Mutating a nanobody against a DUF1491 protein

The target, a DUF1491 domain-containing protein from Alphaproteobacteria: MLHELKTEIWVGALIARAQIAGASAYVVKKGDLDVGSVIVKTASLNCPAELLVPSRNMSGDVIFVRFEPNQRLDGSVERSREFAIDQYIQKRIAQDRDLWVVEIEDKHGRNFLIEPVE

The starting nanobody: QVQLAESGGGLVQPGGSLRLSCSASGGSGGIEFMGWYRQAPGKQRELVASITIVWFESTNYADSVKGRFTISRDNVEKRVYLEMNNLKPEDTAVYYCNADVRAIDYWGQGTQVTVSS

Predicted structure:
Amino acid sequence: MLHELKTEIWVGALIARAQIAGASAYVVKKGDLDVGSVIVKTASLNCPAELLVPSRNMSGDVIFVRFEPNQRLDGSVERSREFAIDQYIQKRIAQDRDLWVVEIEDKHGRNFLIEPVE
Amino acid sequence: QVQLAESGGGLVQPGGSLRLSCSASGGSGGIEFMGWYRQAPGKQRELVASITIVWFESTNYADSVKGRFTISRDNVEKRVYLEMNNLKPEDTAVYYCNADVRAIDYWGQGTQVTVSS
């Protein structure tokens, strides 16, 4: 069902779910309306930033996975987590003109995805 | 841990063709992105061509290579190819394979492409 939706509609539904729950959600970068992929950043004052990246499980179903900043580079990740996420977002934007980036600001750190997050 | 290996580079005359191959080994599942970057002497690394393979397969090309280069993949063999036609001296660079596997970024070691008379 969800991978059959035009991307613009899928993004609109995500944003609506977040807004109904009292979160702030917005499109940081608009991609292809029909077939763009979407990455979702969550951030808040009380929760560490996260980035959720679409992938597929072994059955071929769309899932999301959490981006894990590279701890091996300097061994100190705390102050650089959101920076690492933002650097990865910029890499993905440069790699894929069709990409959407959505940011969600929720005091409980929710992402409002209905797909599995692994 | 994924390892990427490039092959197919070499010396070719202007107007010639080369086919680069990148194979991914190790790791399991979840290739979301595969692409080719290049870096010429004295320049920064730039995206040449990419495939996003999550929702729909979508290809992207740098403007300087559109119509001359074609990216493709073989999902069974976990390979991506770059067909380079009508090569120009400006295409001379080290070409790097890049892949995102379960949101982790991997790079190959690079293969030299030289376009010269």

The site combines a helical stretch of the target (Tyr88, Lys91, Arg92, Gln95), the following loop (Asp96 to Asp98), and strands bearing Val53, Ser55 and Val65. The nanobody meets it with all three CDR loops and some framework. Numbering is sequential along each chain, not by an antibody scheme. All structures and binding effects here come from computation, not experiment.

What happens when the first trial changes the binder's threonine 52 to valine and aspartate 105 to leucine? Thr52, in CDR2, hydrogen-bonds to target Asp96, and Asp105, in CDR3, forms a salt bridge with target Lys91. Predicted binding is about the same, so the starting design remains the running best. Val52 rests against Asp96, and Leu105 against the target's Tyr88 and Lys91. Nonpolar contact may offset the lost polar bonds, though the two effects cannot be separated.

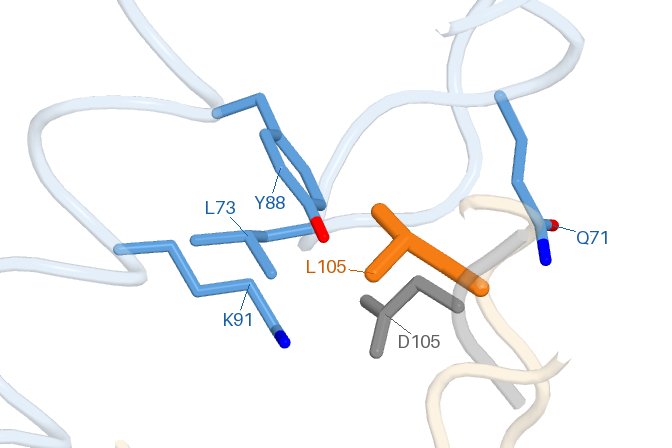
Aspartate 105 to leucine near target Tyr88 and Lys91, with the old side chain gray, the new one orange and target residues blue. Throughout, dashed lines are the polar contacts of just the one model drawn; the discussion ignores those that don't recur across predictions.

What about isoleucine 53 to glutamate? This CDR2 residue only grazes target Arg56. The mutation is predicted to weaken binding and is dropped. The model cannot place the variant with confidence, and so faint an original contact does not explain the loss.

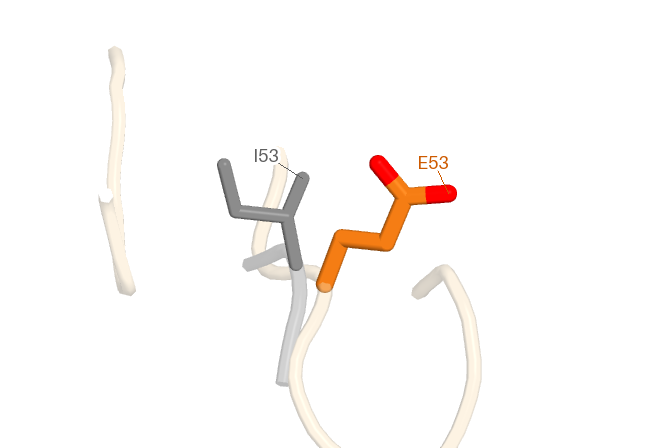
Isoleucine 53 to glutamate, with no target residue near enough to draw.

Does lengthening aspartate 100 to glutamate matter? In CDR3, Asp100 lies against and hydrogen-bonds to target Tyr88, and pairs with target Lys91. Predicted binding hardly moves, and aspartate stays. Glu100 keeps those contacts and also forms a salt bridge with target Arg92, but exposed charge pairs often yield little because water competes for them.

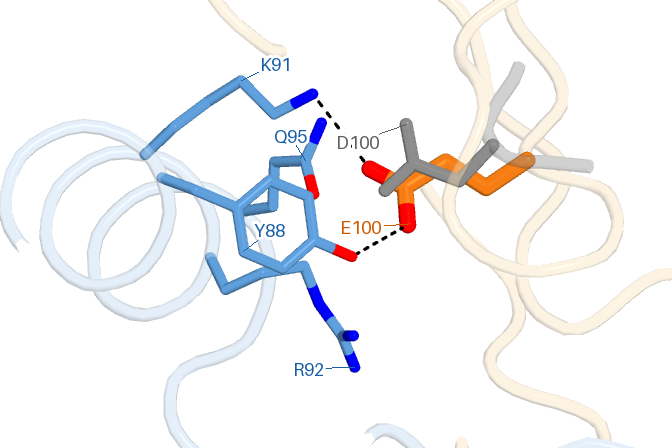
Aspartate 100 to glutamate beside target Tyr88, Lys91 and Arg92.

How does the design respond to changing alanine 103 to glycine? This CDR3 methyl group sits against target Val53 and Phe67. The variant is about as likely to bind, by the model, and is not kept. Gly103 merely brushes the target's Phe67 and Tyr88, and binder Ser50 loses its bond to the backbone of target Gln95. Binder Arg102 now leans on target Val65, perhaps compensating.

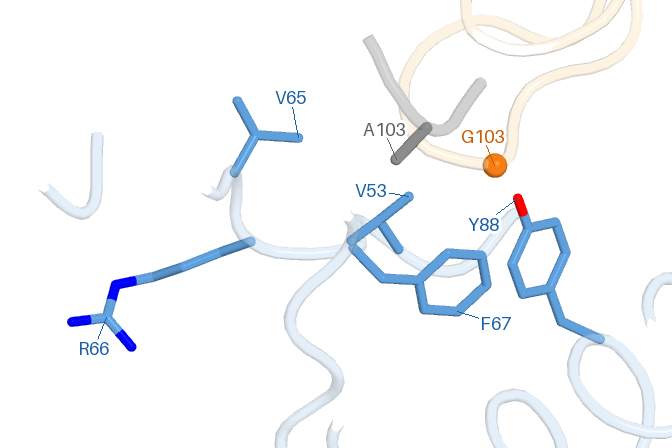
Alanine 103 to glycine near target Val53, Phe67 and Tyr88.

What follows from phenylalanine 56 to leucine? The CDR2 ring lies against target Val35. Predicted binding is essentially unchanged, and phenylalanine is retained. Leucine covers the same valine, suggesting that this contact needs a hydrophobic group but not necessarily a ring.

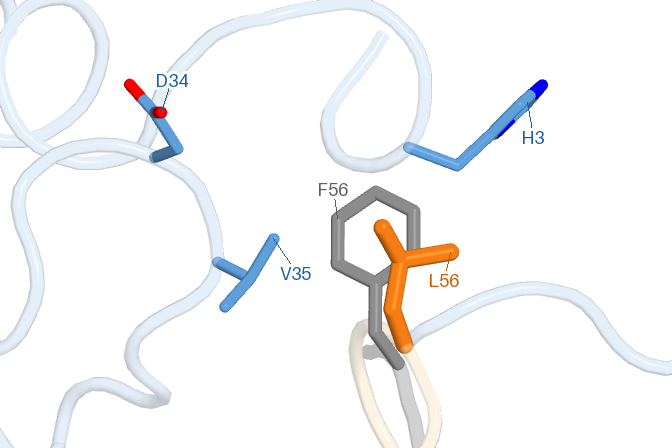
Phenylalanine 56 to leucine beside target His3, Asp34 and Val35.

And shortening glutamate 32 to aspartate? Glu32, in CDR1, touches and hydrogen-bonds to target Ser55. This is predicted to strengthen binding, and the variant becomes the running best. Asp32 makes the same contacts, so they do not explain the gain. Possibly the shorter side chain gives up less freedom in making the bond.

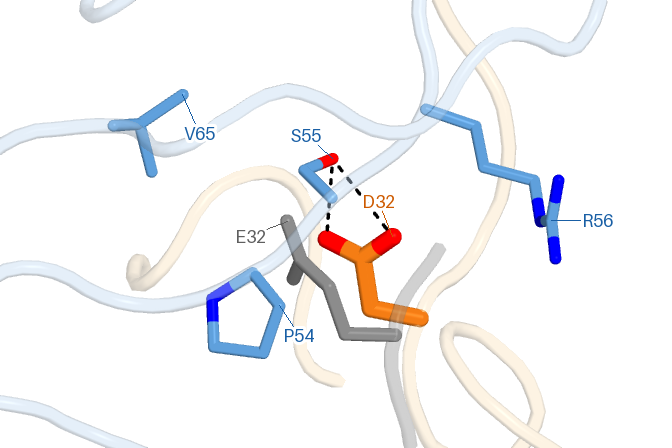
Glutamate 32 to aspartate near target Pro54, Ser55 and Arg56.

With Asp32 in place, what does aspartate 100 to tyrosine do? In this design, Asp100 hydrogen-bonds to target Tyr88. Predicted binding is stronger, and Tyr100 joins the running best. It lies against the target's Tyr88, Arg92 and Gln95 and hydrogen-bonds to Gln95. Binder Phe33, Tyr37 and Phe56 gain contacts with target Asp96, Gln95 and Glu4, respectively, while binder Ala103 leaves target Phe67. A broad ring with a polar tip probably covers this helix face better than a small acid.

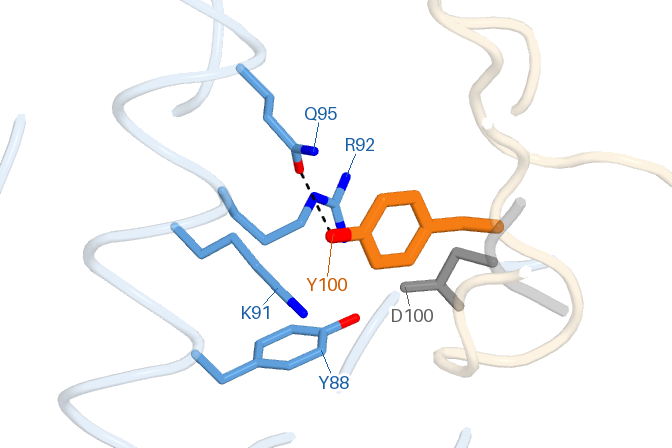
Aspartate 100 to tyrosine among target Tyr88, Lys91, Arg92 and Gln95.

How does isoleucine 53 to glutamate fare in this background? Ile53 still only skims target Arg56. The variant is far less likely to bind, by the model, and is discarded. The nanobody docks differently, with Glu53 against target Arg92. Taken with the earlier trial, this suggests that isoleucine supports the shape of CDR2, or that a charge is poorly accommodated here.

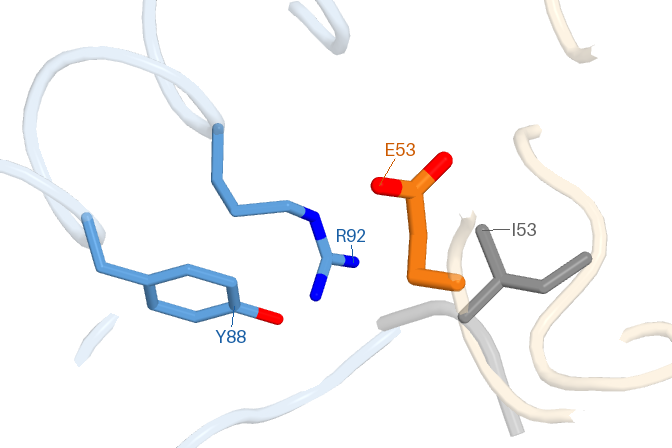
Isoleucine 53 to glutamate, with the two binders superimposed and target Tyr88 and Arg92 drawn.

What is the effect of arginine 102 to tyrosine? In the running best, this CDR3 arginine forms a salt bridge with target Glu118. Predicted binding is much weaker, so arginine stays. No reliable docking emerges. Tyrosine cannot supply the positive charge, and its rigid ring may also fit poorly.

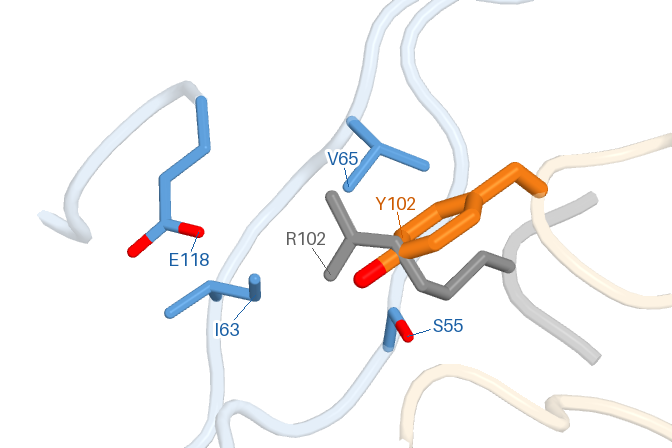
Arginine 102 to tyrosine near target Val65 and Glu118.

What if the mutation is arginine 102 to serine, again starting from the bridge to target Glu118? It is predicted to weaken binding greatly and is set aside. Ser102 makes only glancing contact with target Ser55 and Val65. Binder Trp55 and Ala103 lose backbone hydrogen bonds to target Arg56 and Tyr88, and binder Phe56 leaves target Glu4. Since small and large neutral replacements both suffer, arginine's charge and reach probably help anchor the interface.

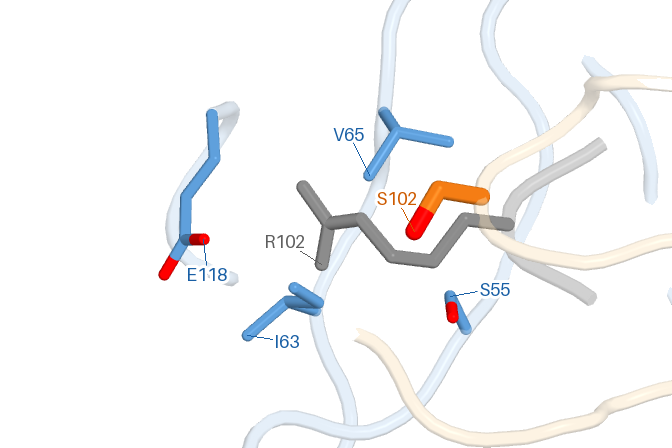
Arginine 102 to serine near target Ser55, Val65 and Glu118.

What comes of pairing serine 58 to tryptophan with arginine 102 to lysine? Ser58, in CDR2, hydrogen-bonds to target Asp98, while Arg102 pairs with target Glu118. By the model, this variant is much less likely to bind, and neither mutation is kept. Its placement is uncertain. Tryptophan may crowd the site, or lysine may imitate arginine poorly despite its charge; this trial cannot tell which.

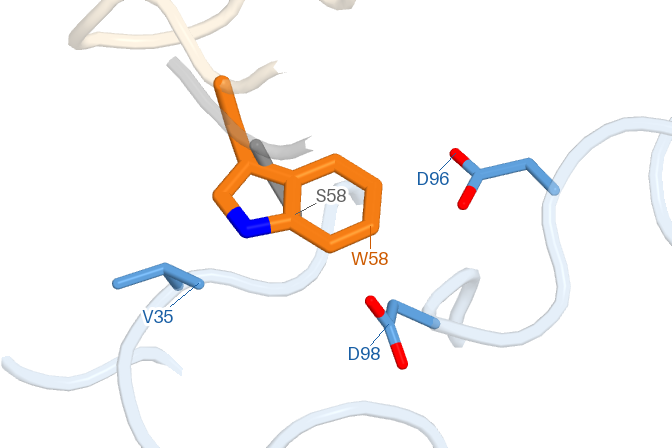
Serine 58 to tryptophan near target Val35, Asp96 and Asp98.

Where does aspartate 105 to tyrosine lead? Asp105 holds its salt bridge with target Lys91. Predicted binding is weaker, and the running best stands. Tyr105 scarcely reaches the lysine, binder Phe33 loses target Asp96, and binder Asn60 loses a hydrogen bond to target Arg97. Leucine was tolerated in the earlier double mutant, where it lay against the helix, so the likely problem is giving up the bridge without gaining contact in return.

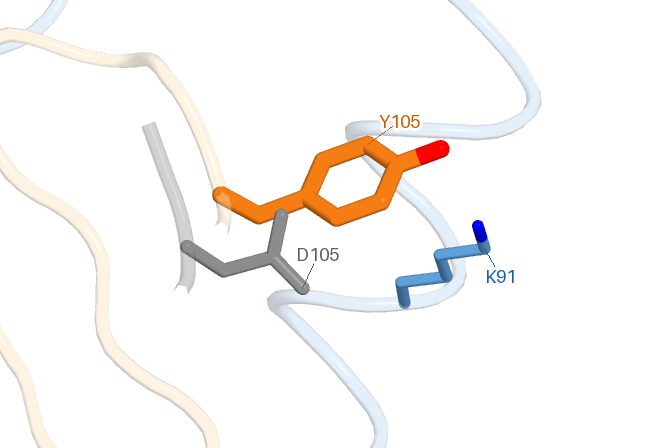
Aspartate 105 to tyrosine beside target Lys91.

How about alanine 103 to methionine? Ala103 now touches target Val53, and its backbone hydrogen-bonds to target Tyr88. The model predicts far weaker binding, so alanine remains. No dependable arrangement of the complex is found. Given that glycine was tolerated, the space probably admits only a small residue.

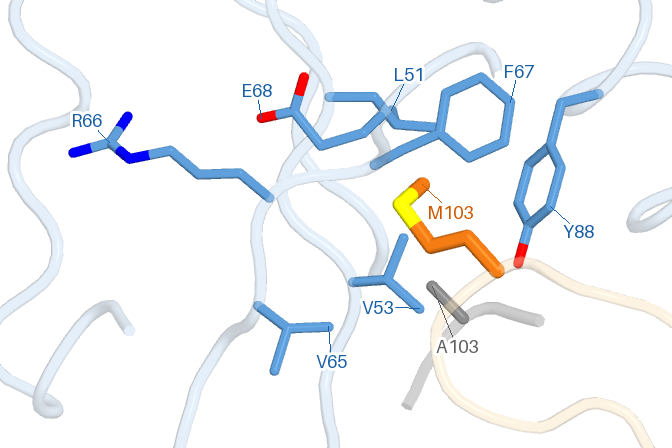
Alanine 103 to methionine, superimposed on the earlier design near target Val53, Phe67 and Tyr88.

What results from aspartate 32 to asparagine? Asp32 sits against target Ser55 and hydrogen-bonds to it. The mutation is predicted to weaken binding sharply and is not carried forward. The model finds no convincing position for the nanobody. Asparagine is nearly the same size but neutral, and both acids make the bond, so the negative charge appears to matter.

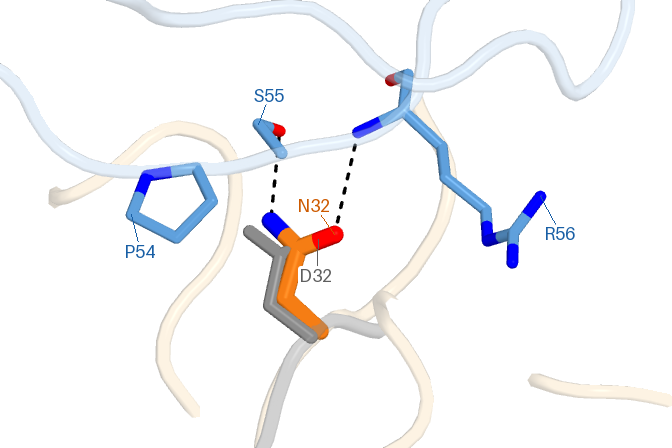
Aspartate 32 to asparagine near target Pro54, Ser55 and Arg56.

What happens with threonine 59 to isoleucine plus tyrosine 100 to glutamate? Thr59, in CDR2, has no consistent target contact, while Tyr100 spans target Tyr88, Arg92 and Gln95. The pair is less likely to bind, by the model, and is dropped. Ile59 likewise makes no lasting contact, and Glu100 engages only Tyr88. Binder Phe33, Tyr37 and Asn60 lose contacts with target Asp96, Gln95 and Asp98, respectively. Losing the ring is the likelier cause, since glutamate earlier only matched aspartate, but Ile59 may contribute.

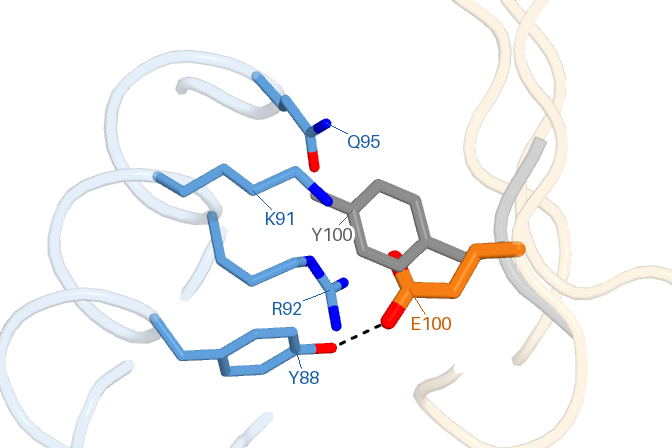
Tyrosine 100 to glutamate among target Tyr88, Lys91, Arg92 and Gln95.

And phenylalanine 33 to isoleucine together with serine 58 to threonine? Phe33, in CDR1, lies against target Gln95 and Asp96, and Ser58 hydrogen-bonds to target Asp98. Predicted binding is much stronger, and both mutations enter the running best. Ile33 just brushes target Arg92, while Thr58 settles against target Val35. Binder Trp55 gains a hydrogen bond to the backbone of target Gly36. Binder Asn60 trades its bonds to target Arg97 and Asp98 for bonds to Asp96 and the Arg97 backbone. Less bulk at 33 and an extra methyl at 58 may let the nanobody seat better, but neither can be credited alone.

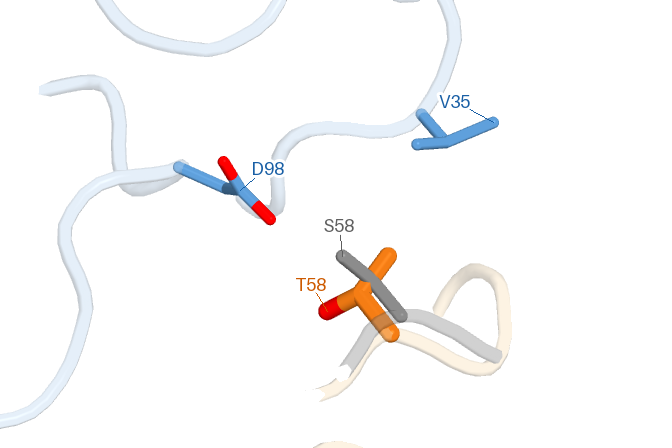
Serine 58 to threonine near target Val35 and Asp98.

That variant, carrying Asp32, Ile33, Thr58 and Tyr100, is the best overall, with a confidently modelled interface and much stronger predicted binding than the start. Its sequence: QVQLAESGGGLVQPGGSLRLSCSASGGSGGIDIMGWYRQAPGKQRELVASITIVWFETTNYADSVKGRFTISRDNVEKRVYLEMNNLKPEDTAVYYCNAYVRAIDYWGQGTQVTVSS

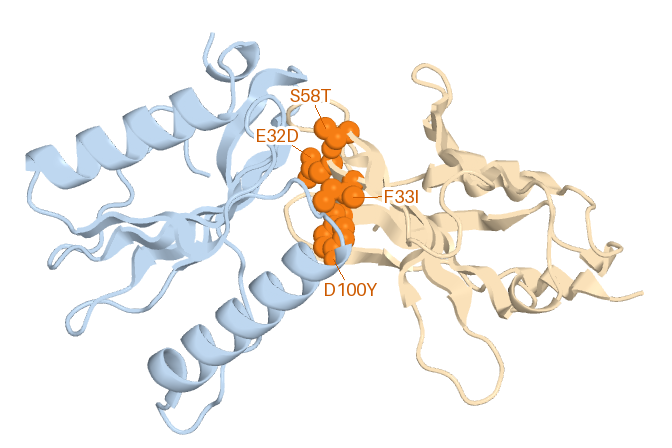
The final complex, with the target pale blue, the binder pale orange and side chains that differ from the start as orange spheres.

For this target, the predictions favor a short acid at binder position 32 facing target Ser55, tyrosine at 100 across the Tyr88 to Gln95 helix face, arginine at 102 reaching Glu118, and a small residue at 103 beside Val53 and Phe67. They favor Ile33 and Thr58 as a pair, with Thr58 and a hydrophobic residue at 56 covering target Val35. Binder Asp105 suits target Lys91, though it may be replaceable. Binder Trp55, nestled among target Trp10, Val38 and Val62, and binder Tyr37, Ser50 and Asn60, bonding to target residues 95 to 97, also carry the modelled interface but were never varied. The predictions argue against asparagine at binder position 32, glutamate at 53, tyrosine or serine at 102, bulk at 103, tyrosine at 105, and Trp58 combined with Lys102.